Engineer: The target is the FAD assembly factor SdhE from Hyphomicrobiales.

Target sequence: MINDIENIRKKILFRSWHRGTKEMDLILGEFANNNVSDMDLEDLNKFQEFLNLSDPDLYKWIMTEDDSFPKEFESLFKKIISQKIS

Starting minibinder: SKEAKLIRILERIAEDDGAKDVEEYKRVLGDLLKLYNPDSADDFKKKVKGINDVDDVLETLYQVVENDEEGDVDSFFEFLLDIFGDEIDDVLDD

A model of the two together, with the target as the first chain:
Amino acid sequence: MINDIENIRKKILFRSWHRGTKEMDLILGEFANNNVSDMDLEDLNKFQEFLNLSDPDLYKWIMTEDDSFPKEFESLFKKIISQKIS
Amino acid sequence: SKEAKLIRILERIAEDDGAKDVEEYKRVLGDLLKLYNPDSADDFKKKVKGINDVDDVLETLYQVVENDEEGDVDSFFEFLLDIFGDEIDDVLDD
């Protein structure tokens, strides 16, 4: 159990830092650095689903703050955008 | 061989992250090593400066892992399987 959740955290950190632009790398990578240790398995699974969204869509929703994102990810988008501005 | 299989796995992981040129391979593979062993990642980063061929970058990563005092190629292979095994199953079936 513990080893499995740490492996999930490591994969999320890796995928968050490799998003195809320096801006997205920094935003998602820094968010993951600050938050994955506090996520339980349900949150981590949701974040993995989030990271599978297309990079052009993630760029649009995060960088332009377009609110057309899937509402099941609303909490994540709001938290990411909040930490991006900080 | 074990080296060849490891090289294919590393190529697959880098390609899945969108690496297209030697500098992107250096970055992705360095970040992968950082998850495994930050000291090896630093060593790799220094050793790949000036390399212009993806195959040479991959070989350098293999050598850094092989010479790691705290681990070995088998430990690195297990690390990759533990994290990426479900995404690289087709490479592993060979």

Analyst: All structures and effects here are computed, not measured, with each outcome drawn from comparing the scores of predicted interfaces.

Engineer: The first design is I83→Q/F84→Y, in binder helix 5. I83 lies against the target's N7, K10 and K11, and F84 against its F14 and R15. What happens?

Analyst: Computed binding goes down, and the model cannot place the binder reliably. Both substitutions add polar groups, which may suit neither the target's aromatic ring nor the hydrocarbon stems of its lysines.

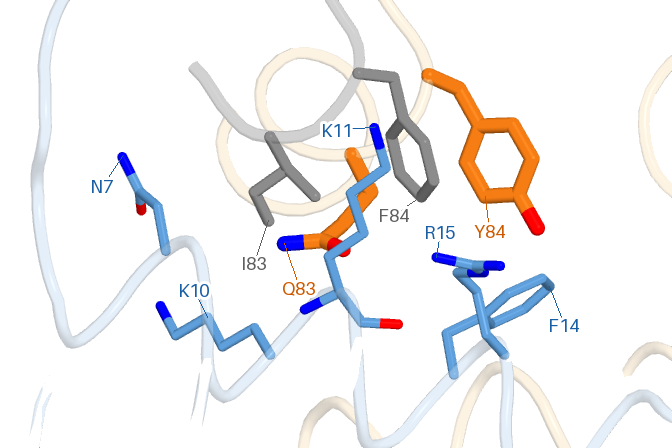
I83→Q/F84→Y, with old side chains in gray, new ones in orange, and target N7, K10, K11, F14 and R15 in blue. Dashes in these pictures mark polar contacts in a single prediction; the text counts only contacts that most of the models share.

Engineer: What about R27→D/F84→A? In helix 2, R27 hydrogen-bonds to the backbone of target W17 and forms a salt bridge with target D25. F84 rests on target F14 and R15.

Analyst: This scores below the starting design, with no dependable arrangement of the chains. Aspartate could repel target D25, and alanine gives up an aromatic ring, so either could be responsible.

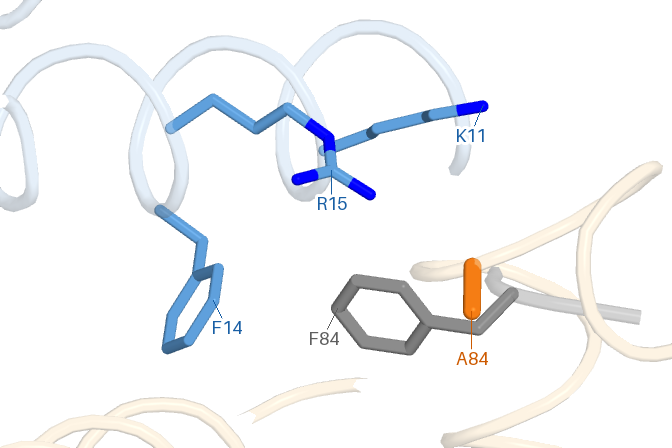
F84→A beside target K11, F14 and R15.

Engineer: Next is L29→Y/I83→V. L29, in helix 2, has no consistent target contact, while I83 meets target N7, K10 and K11.

Analyst: The modelled interaction gets much stronger, making this the best design so far. V83 keeps the same partners, and Y29 stays off the interface. Binder D17 gains a hydrogen bond to target H18 but leaves F14, while binder R27 and D31 settle against target H18 and F14, respectively. The smaller valine may let the helices seat better, though tyrosine could contribute indirectly.

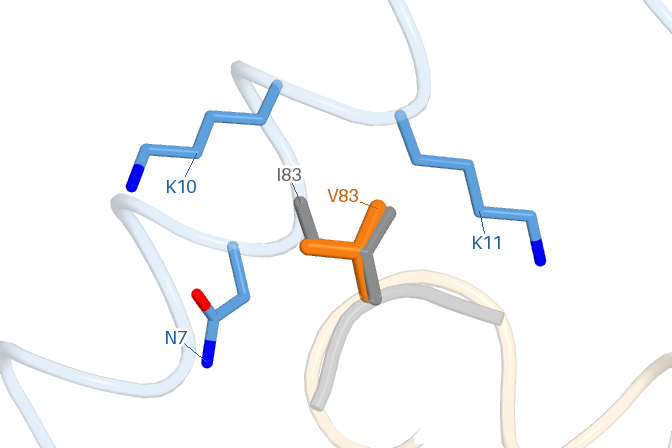
I83→V with target N7, K10 and K11.

Engineer: On that background comes I13→L/D17→Y/N52→T/D82→N. In helix 1, I13 touches target F14, and D17 contacts and hydrogen-bonds to target H18. Loop residue N52 has no regular target partner, and D82 grazes target N7.

Analyst: Computed binding goes up, and all four substitutions carry forward. Y17 spreads across target F14, R15 and H18. Binder L13 and T52 make no lasting contact, N82 still grazes target N7, and E87 loses its salt bridge to target R15. The tyrosine's broad ring plausibly outweighs the losses, but its effect is not isolated.

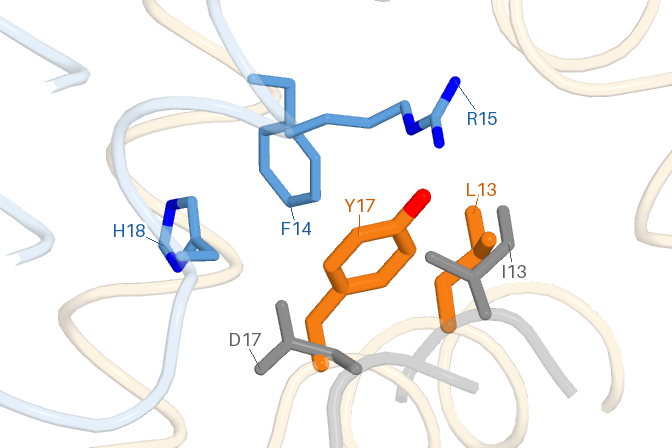
D17→Y and I13→L near target F14, R15 and H18.

Engineer: How does L32→A/F79→I/N82→L fare? L32 in helix 2 sits against target F14, while F79 and N82 in helix 5 only brush target K10 and N7, respectively.

Analyst: It is far inferior by the score. A32 hardly reaches target F14, I79 has no stable contact, and L82 skims target N7, which V83 no longer presses against. Reduced hydrophobic cover for that F14 ring is a likely cause.

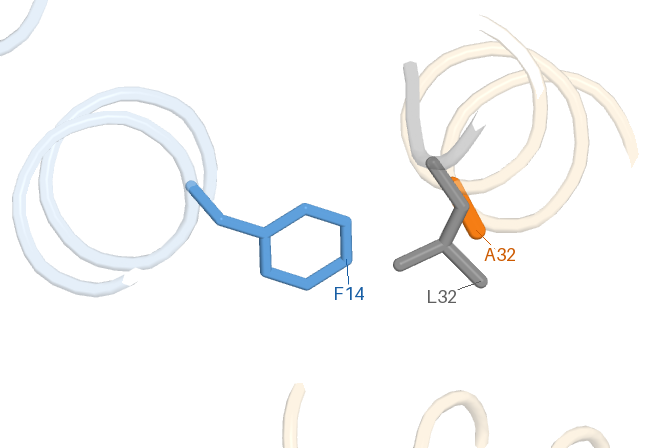
L32→A next to target F14.

Engineer: Consider V83→Q/E87→Y. V83 contacts target N7, K10 and K11, and E87, a helical turn along, lies against that K11 and pairs with its charge.

Analyst: By the model, this is much less likely to bind, and its placement is uncertain. Tyrosine cannot keep the salt bridge, and glutamine puts a polar group where a compact hydrophobe seems to fit.

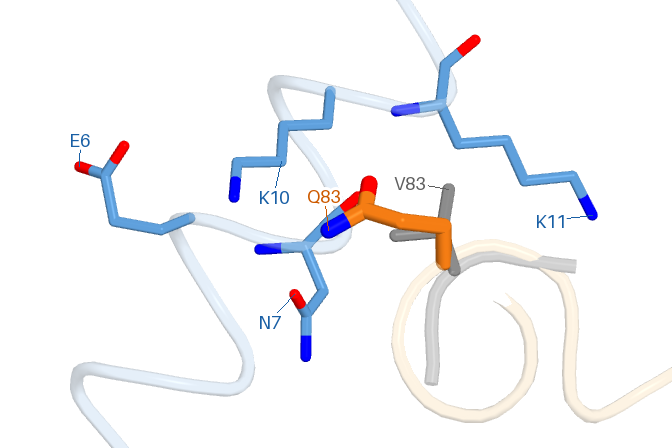
V83→Q laid onto the earlier design's pose, with target N7, K10 and K11.

Engineer: And R27→M/L32→V/F79→Y? R27 holds the target's W17 backbone and D25, L32 covers target F14, and F79 lightly touches target K10.

Analyst: Computed binding drops sharply, and no reliable complex emerges. Methionine has neither arginine's charge nor its hydrogen-bond donors, and valine may be too short to cover target F14.

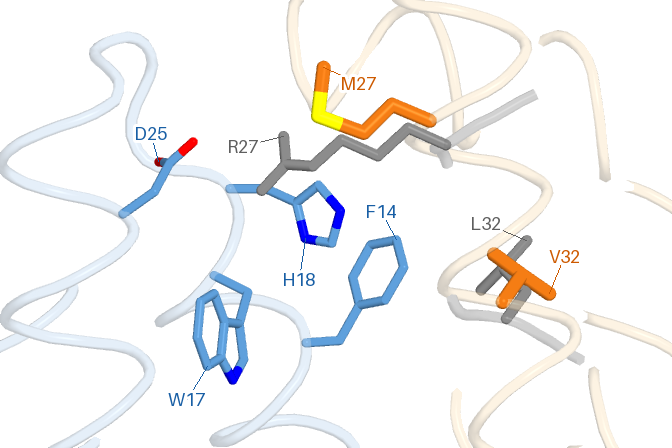
R27→M and L32→V with target F14, W17, H18 and D25.

Engineer: Now D31→N/N82→S/D86→R/E87→G. D31 lies against target F14 and H18, hydrogen-bonding to the histidine. N82 brushes target N7, and D86 and E87 both form salt bridges with target K11.

Analyst: It scores far below the best design so far, without a trustworthy pose. Removing both acidic partners of target K11 and adding a positive charge nearby is probably costly, though the other substitutions may matter too.

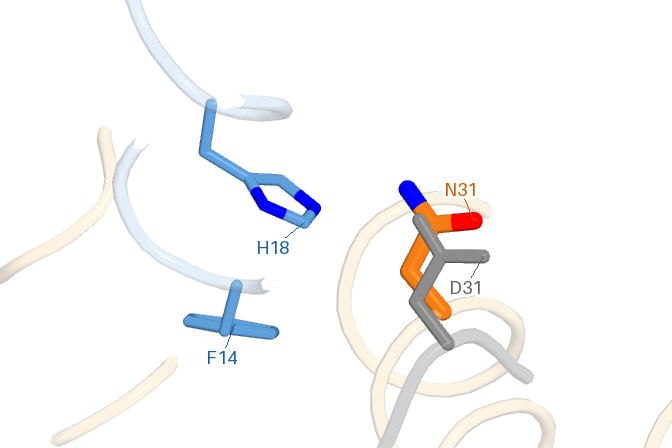
D31→N beside target F14 and H18.

Engineer: What does N82→D/F84→H do? N82 just reaches target N7, and F84 now rests on target K11 and F14.

Analyst: The modelled interaction gets much weaker, and the binder's position is unresolved. Earlier designs dock with aspartate at 82, so suspicion falls on histidine, a smaller and more polar ring than phenylalanine.

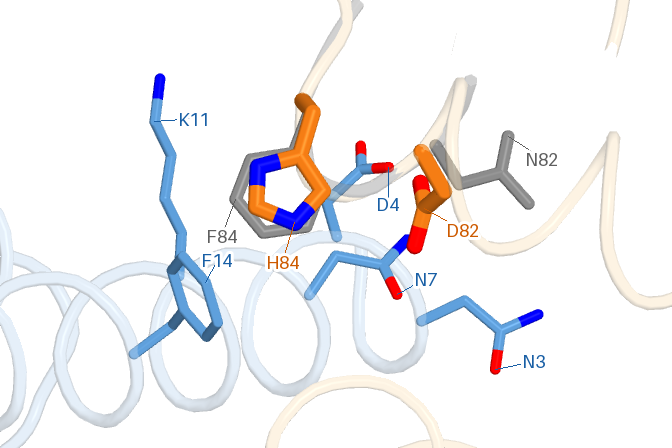
F84→H and N82→D overlaid on the earlier design's pose, near target N7, K11 and F14.

Engineer: Take R27→I/L35→I/D86→N. R27 bonds to the target's W17 backbone and D25, L35 in helix 2 leans on target K10 and F14, and D86 pairs with target K11.

Analyst: Computed binding falls a long way. I27 has no persistent contact, I35 keeps leucine's partners, and N86 hydrogen-bonds to target K11 in place of the salt bridge. Losing two charge pairs seems the likeliest explanation.

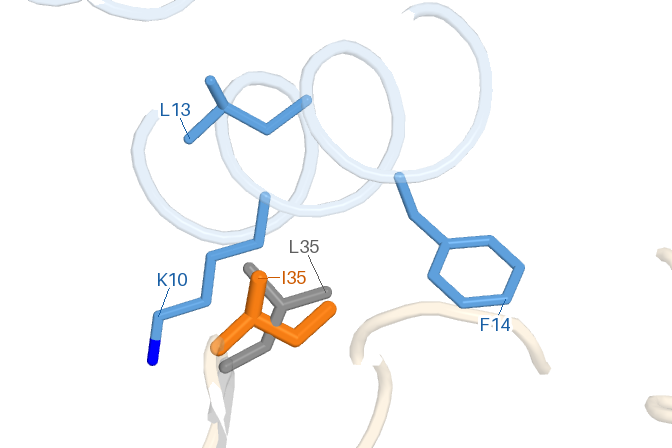
L35→I with target K10, L13 and F14.

Engineer: Then there is Y17→W/R27→W/L35→D/F79→Y. On the target, Y17 covers F14, R15 and H18, R27 engages W17 and D25, L35 meets K10 and F14, and F79 skims K10.

Analyst: This design is much less likely to bind, by the model, which finds no convincing placement. Aspartate would bring a charge against target F14, and two tryptophans may crowd the interface. Their effects cannot be separated.

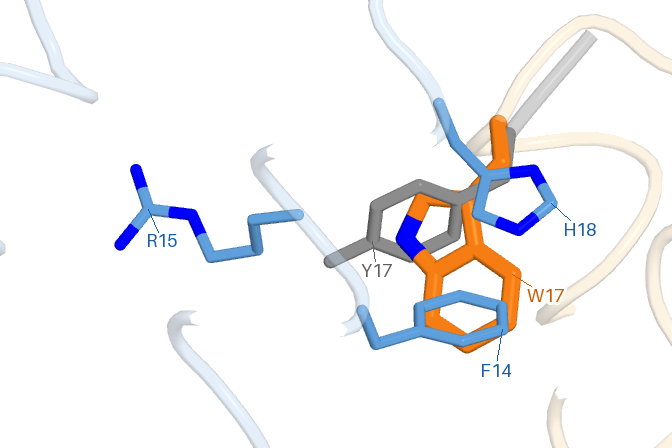
Binder Y17→W laid onto the earlier design's pose, with target F14, R15 and H18.

Engineer: How about R27→G/E87→D? These residues form salt bridges with target D25 and K11, respectively, and R27 also reaches the target's W17 backbone.

Analyst: By the score it is greatly inferior, and its contacts cannot be read with confidence. Glycine removes the arginine's interactions and may loosen helix 2, while aspartate shortens the reach toward target K11.

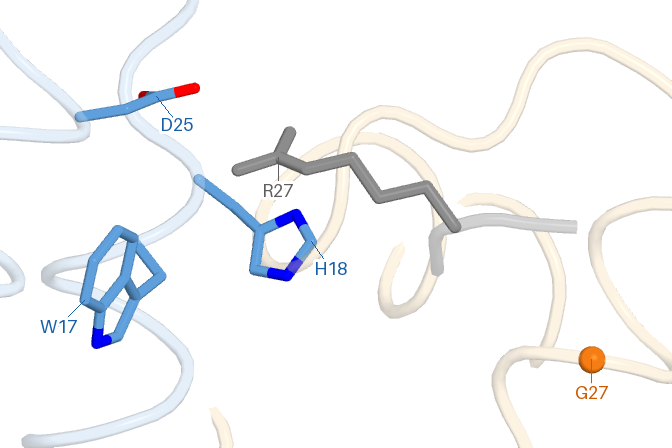
R27→G superimposed on the earlier design's pose, with target W17, H18 and D25.

Engineer: Next, V28→L/L32→I/L35→Q/N82→L. V28 in helix 2 only grazes target F14 and H18. L32 and L35 lie on that F14, L35 also meets target K10, and N82 brushes target N7.

Analyst: The modelled interaction weakens greatly. L28 presses on target F14 and H18, I32 stays on F14, and L82 remains marginal. Q35 contacts and hydrogen-bonds to target K10 but leaves F14, and F84 comes away from target K11. The new hydrogen bonds apparently do not repay the lost hydrophobic packing.

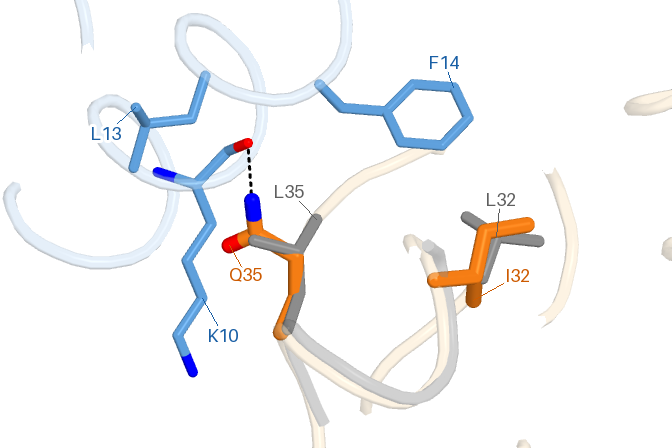
L35→Q and L32→I near target K10, L13 and F14.

Engineer: What of V28→A/L58→A? V28 has that light contact with target F14 and H18, and L58 in helix 4 has no regular target partner.

Analyst: It scores above the best design so far, so both alanines are kept. A28 still just touches the same residues, and A58 stays off the interface. The contacts do not explain the gain.

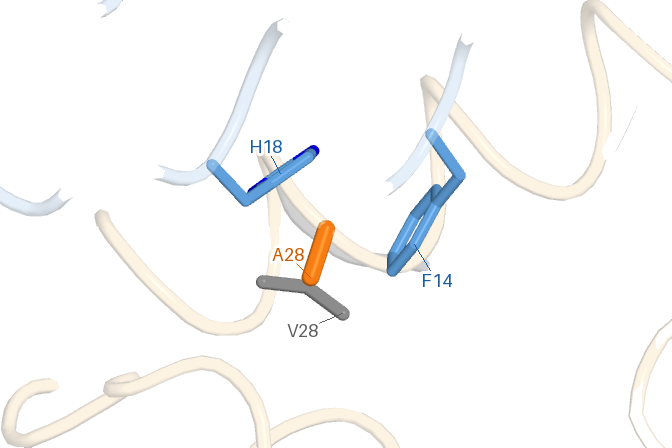
V28→A beside target F14 and H18.

Engineer: From there, what about L32→F/V83→Y? L32 rests on target F14, and V83 on target N7, K10 and K11.

Analyst: Computed binding goes down steeply, leaving no well-defined complex. Both substitutions put aromatic rings in place of smaller aliphatic side chains, so crowding is a reasonable guess.

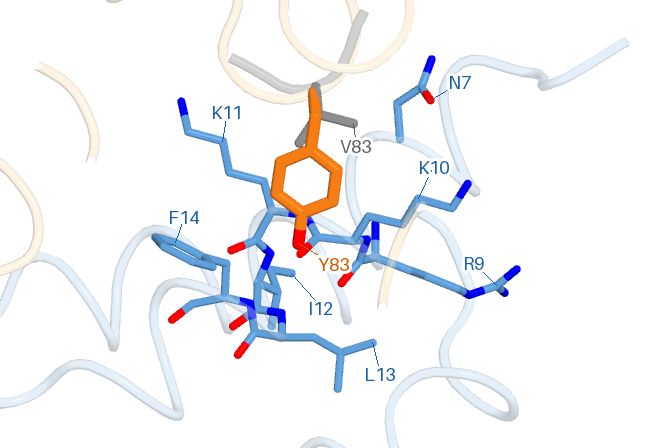
V83→Y laid onto the earlier design's pose, with target residues including N7, K10, K11 and F14.

Engineer: And D31→P/V83→E? D31 contacts target F14 and hydrogen-bonds to target H18, while V83 sits among target N7, K10 and K11.

Analyst: The model makes this far less likely to bind and gives no reliable pose. Proline loses the side-chain hydrogen bond and probably distorts helix 2. Glutamate might seem suited to lysines, but position 83 may need to meet their nonpolar stems.

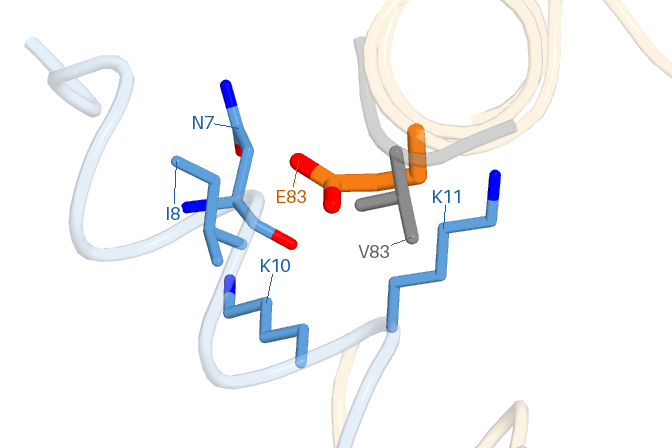
V83→E overlaid on the earlier design's pose, with target N7, I8, K10 and K11.

Engineer: Now G18→K/D53→S/D94→Q. All three are binder loop residues without consistent target contacts.

Analyst: The modelled interaction gets stronger, and this becomes the best design so far. K18 lies against target G20 and forms a salt bridge with target D55. S53 and Q94 stay off the interface, and L35 loses a contact with target L13. The added charge pair is the likeliest contributor, although it is not tested alone.

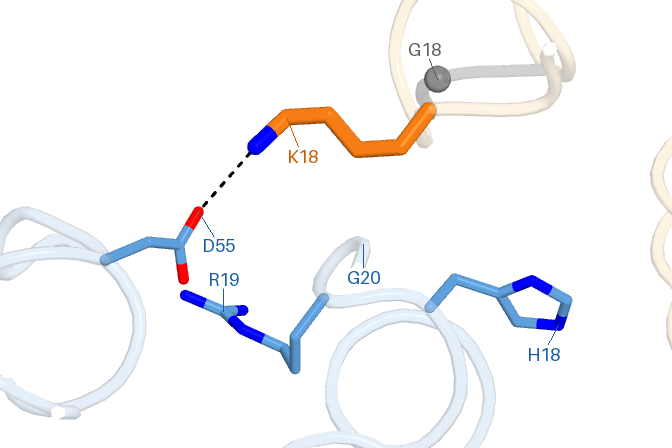
Binder G18→K with target H18, R19, G20 and D55.

Engineer: What follows from L32→W/E87→D? L32 covers target F14, and E87 both lies along target K11 and pairs with its charge.

Analyst: It scores far below the best design so far. W32 still meets target F14, and D87 keeps the salt bridge but loses the packing. Tryptophan's bulk or aspartate's shorter reach may spoil the fit.

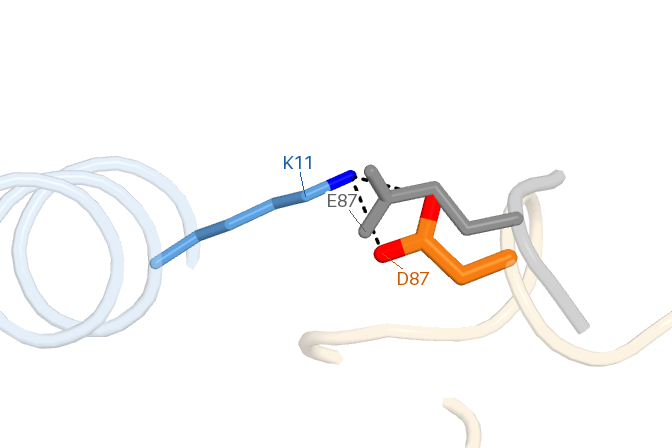
E87→D next to target K11.

Engineer: How does R27→S/A28→W compare? R27 bonds to the target's W17 backbone and D25 and leans on its H18. A28 skims target F14 and H18.

Analyst: Computed binding is much lower. W28 packs against target F14 and H18, but S27 holds no lasting contact. Binder K18, D31 and V83 also lose their packing on target G20, F14 and N7, respectively. The large ring may wedge the chains apart, compounding the loss of arginine.

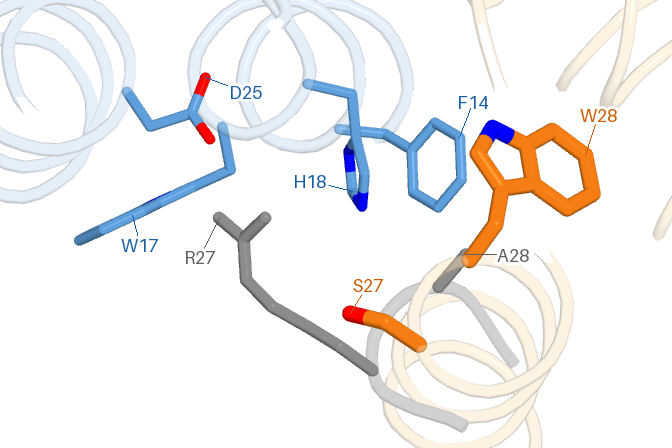
R27→S/A28→W with target F14, W17, H18 and D25.

Engineer: Which design is best overall?

Analyst: The one combining I13→L/D17→Y/G18→K/V28→A/L29→Y/N52→T/D53→S/L58→A/D82→N/I83→V/D94→Q. It is far superior to the start by the score, and its interface is predicted with confidence.

Final sequence: SKEAKLIRILERLAEDYKAKDVEEYKRAYGDLLKLYNPDSADDFKKKVKGITSVDDVAETLYQVVENDEEGDVDSFFEFLLNVFGDEIDDVLDQ

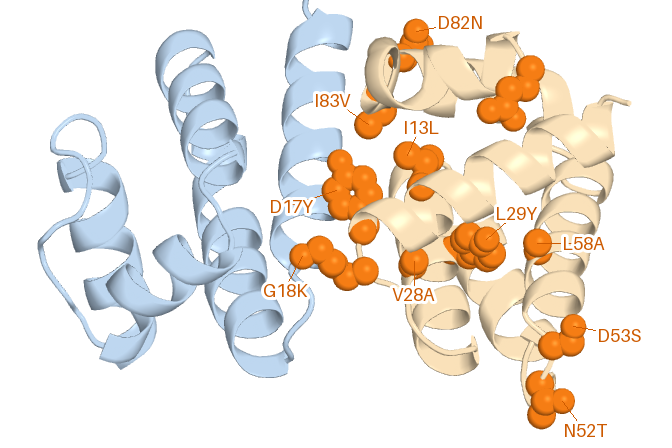
The whole final complex, with the target in pale blue, the binder in pale orange and side chains that differ from the start as orange spheres.

Engineer: So what does this target want from a binder?

Analyst: The predictions favor hydrophobic cover around target F14, supplied by leucines at binder positions 32 and 35, phenylalanine at 84 and tyrosine at 17. A compact valine at 83 suits target N7, K10 and K11, and a small residue suffices at 28.

Around that center, they favor matched polar partners: R27 for the target's D25 and W17 backbone, D31 for its H18, K18 for its D55, and E87, perhaps helped by D86, for its K11.

They disfavor replacing R27, stripping those acids, putting polar residues at 35, 83 or 84, resizing L32, or adding bulk at 28 or 83. Because the substitutions come in groups, each of these preferences is an inference.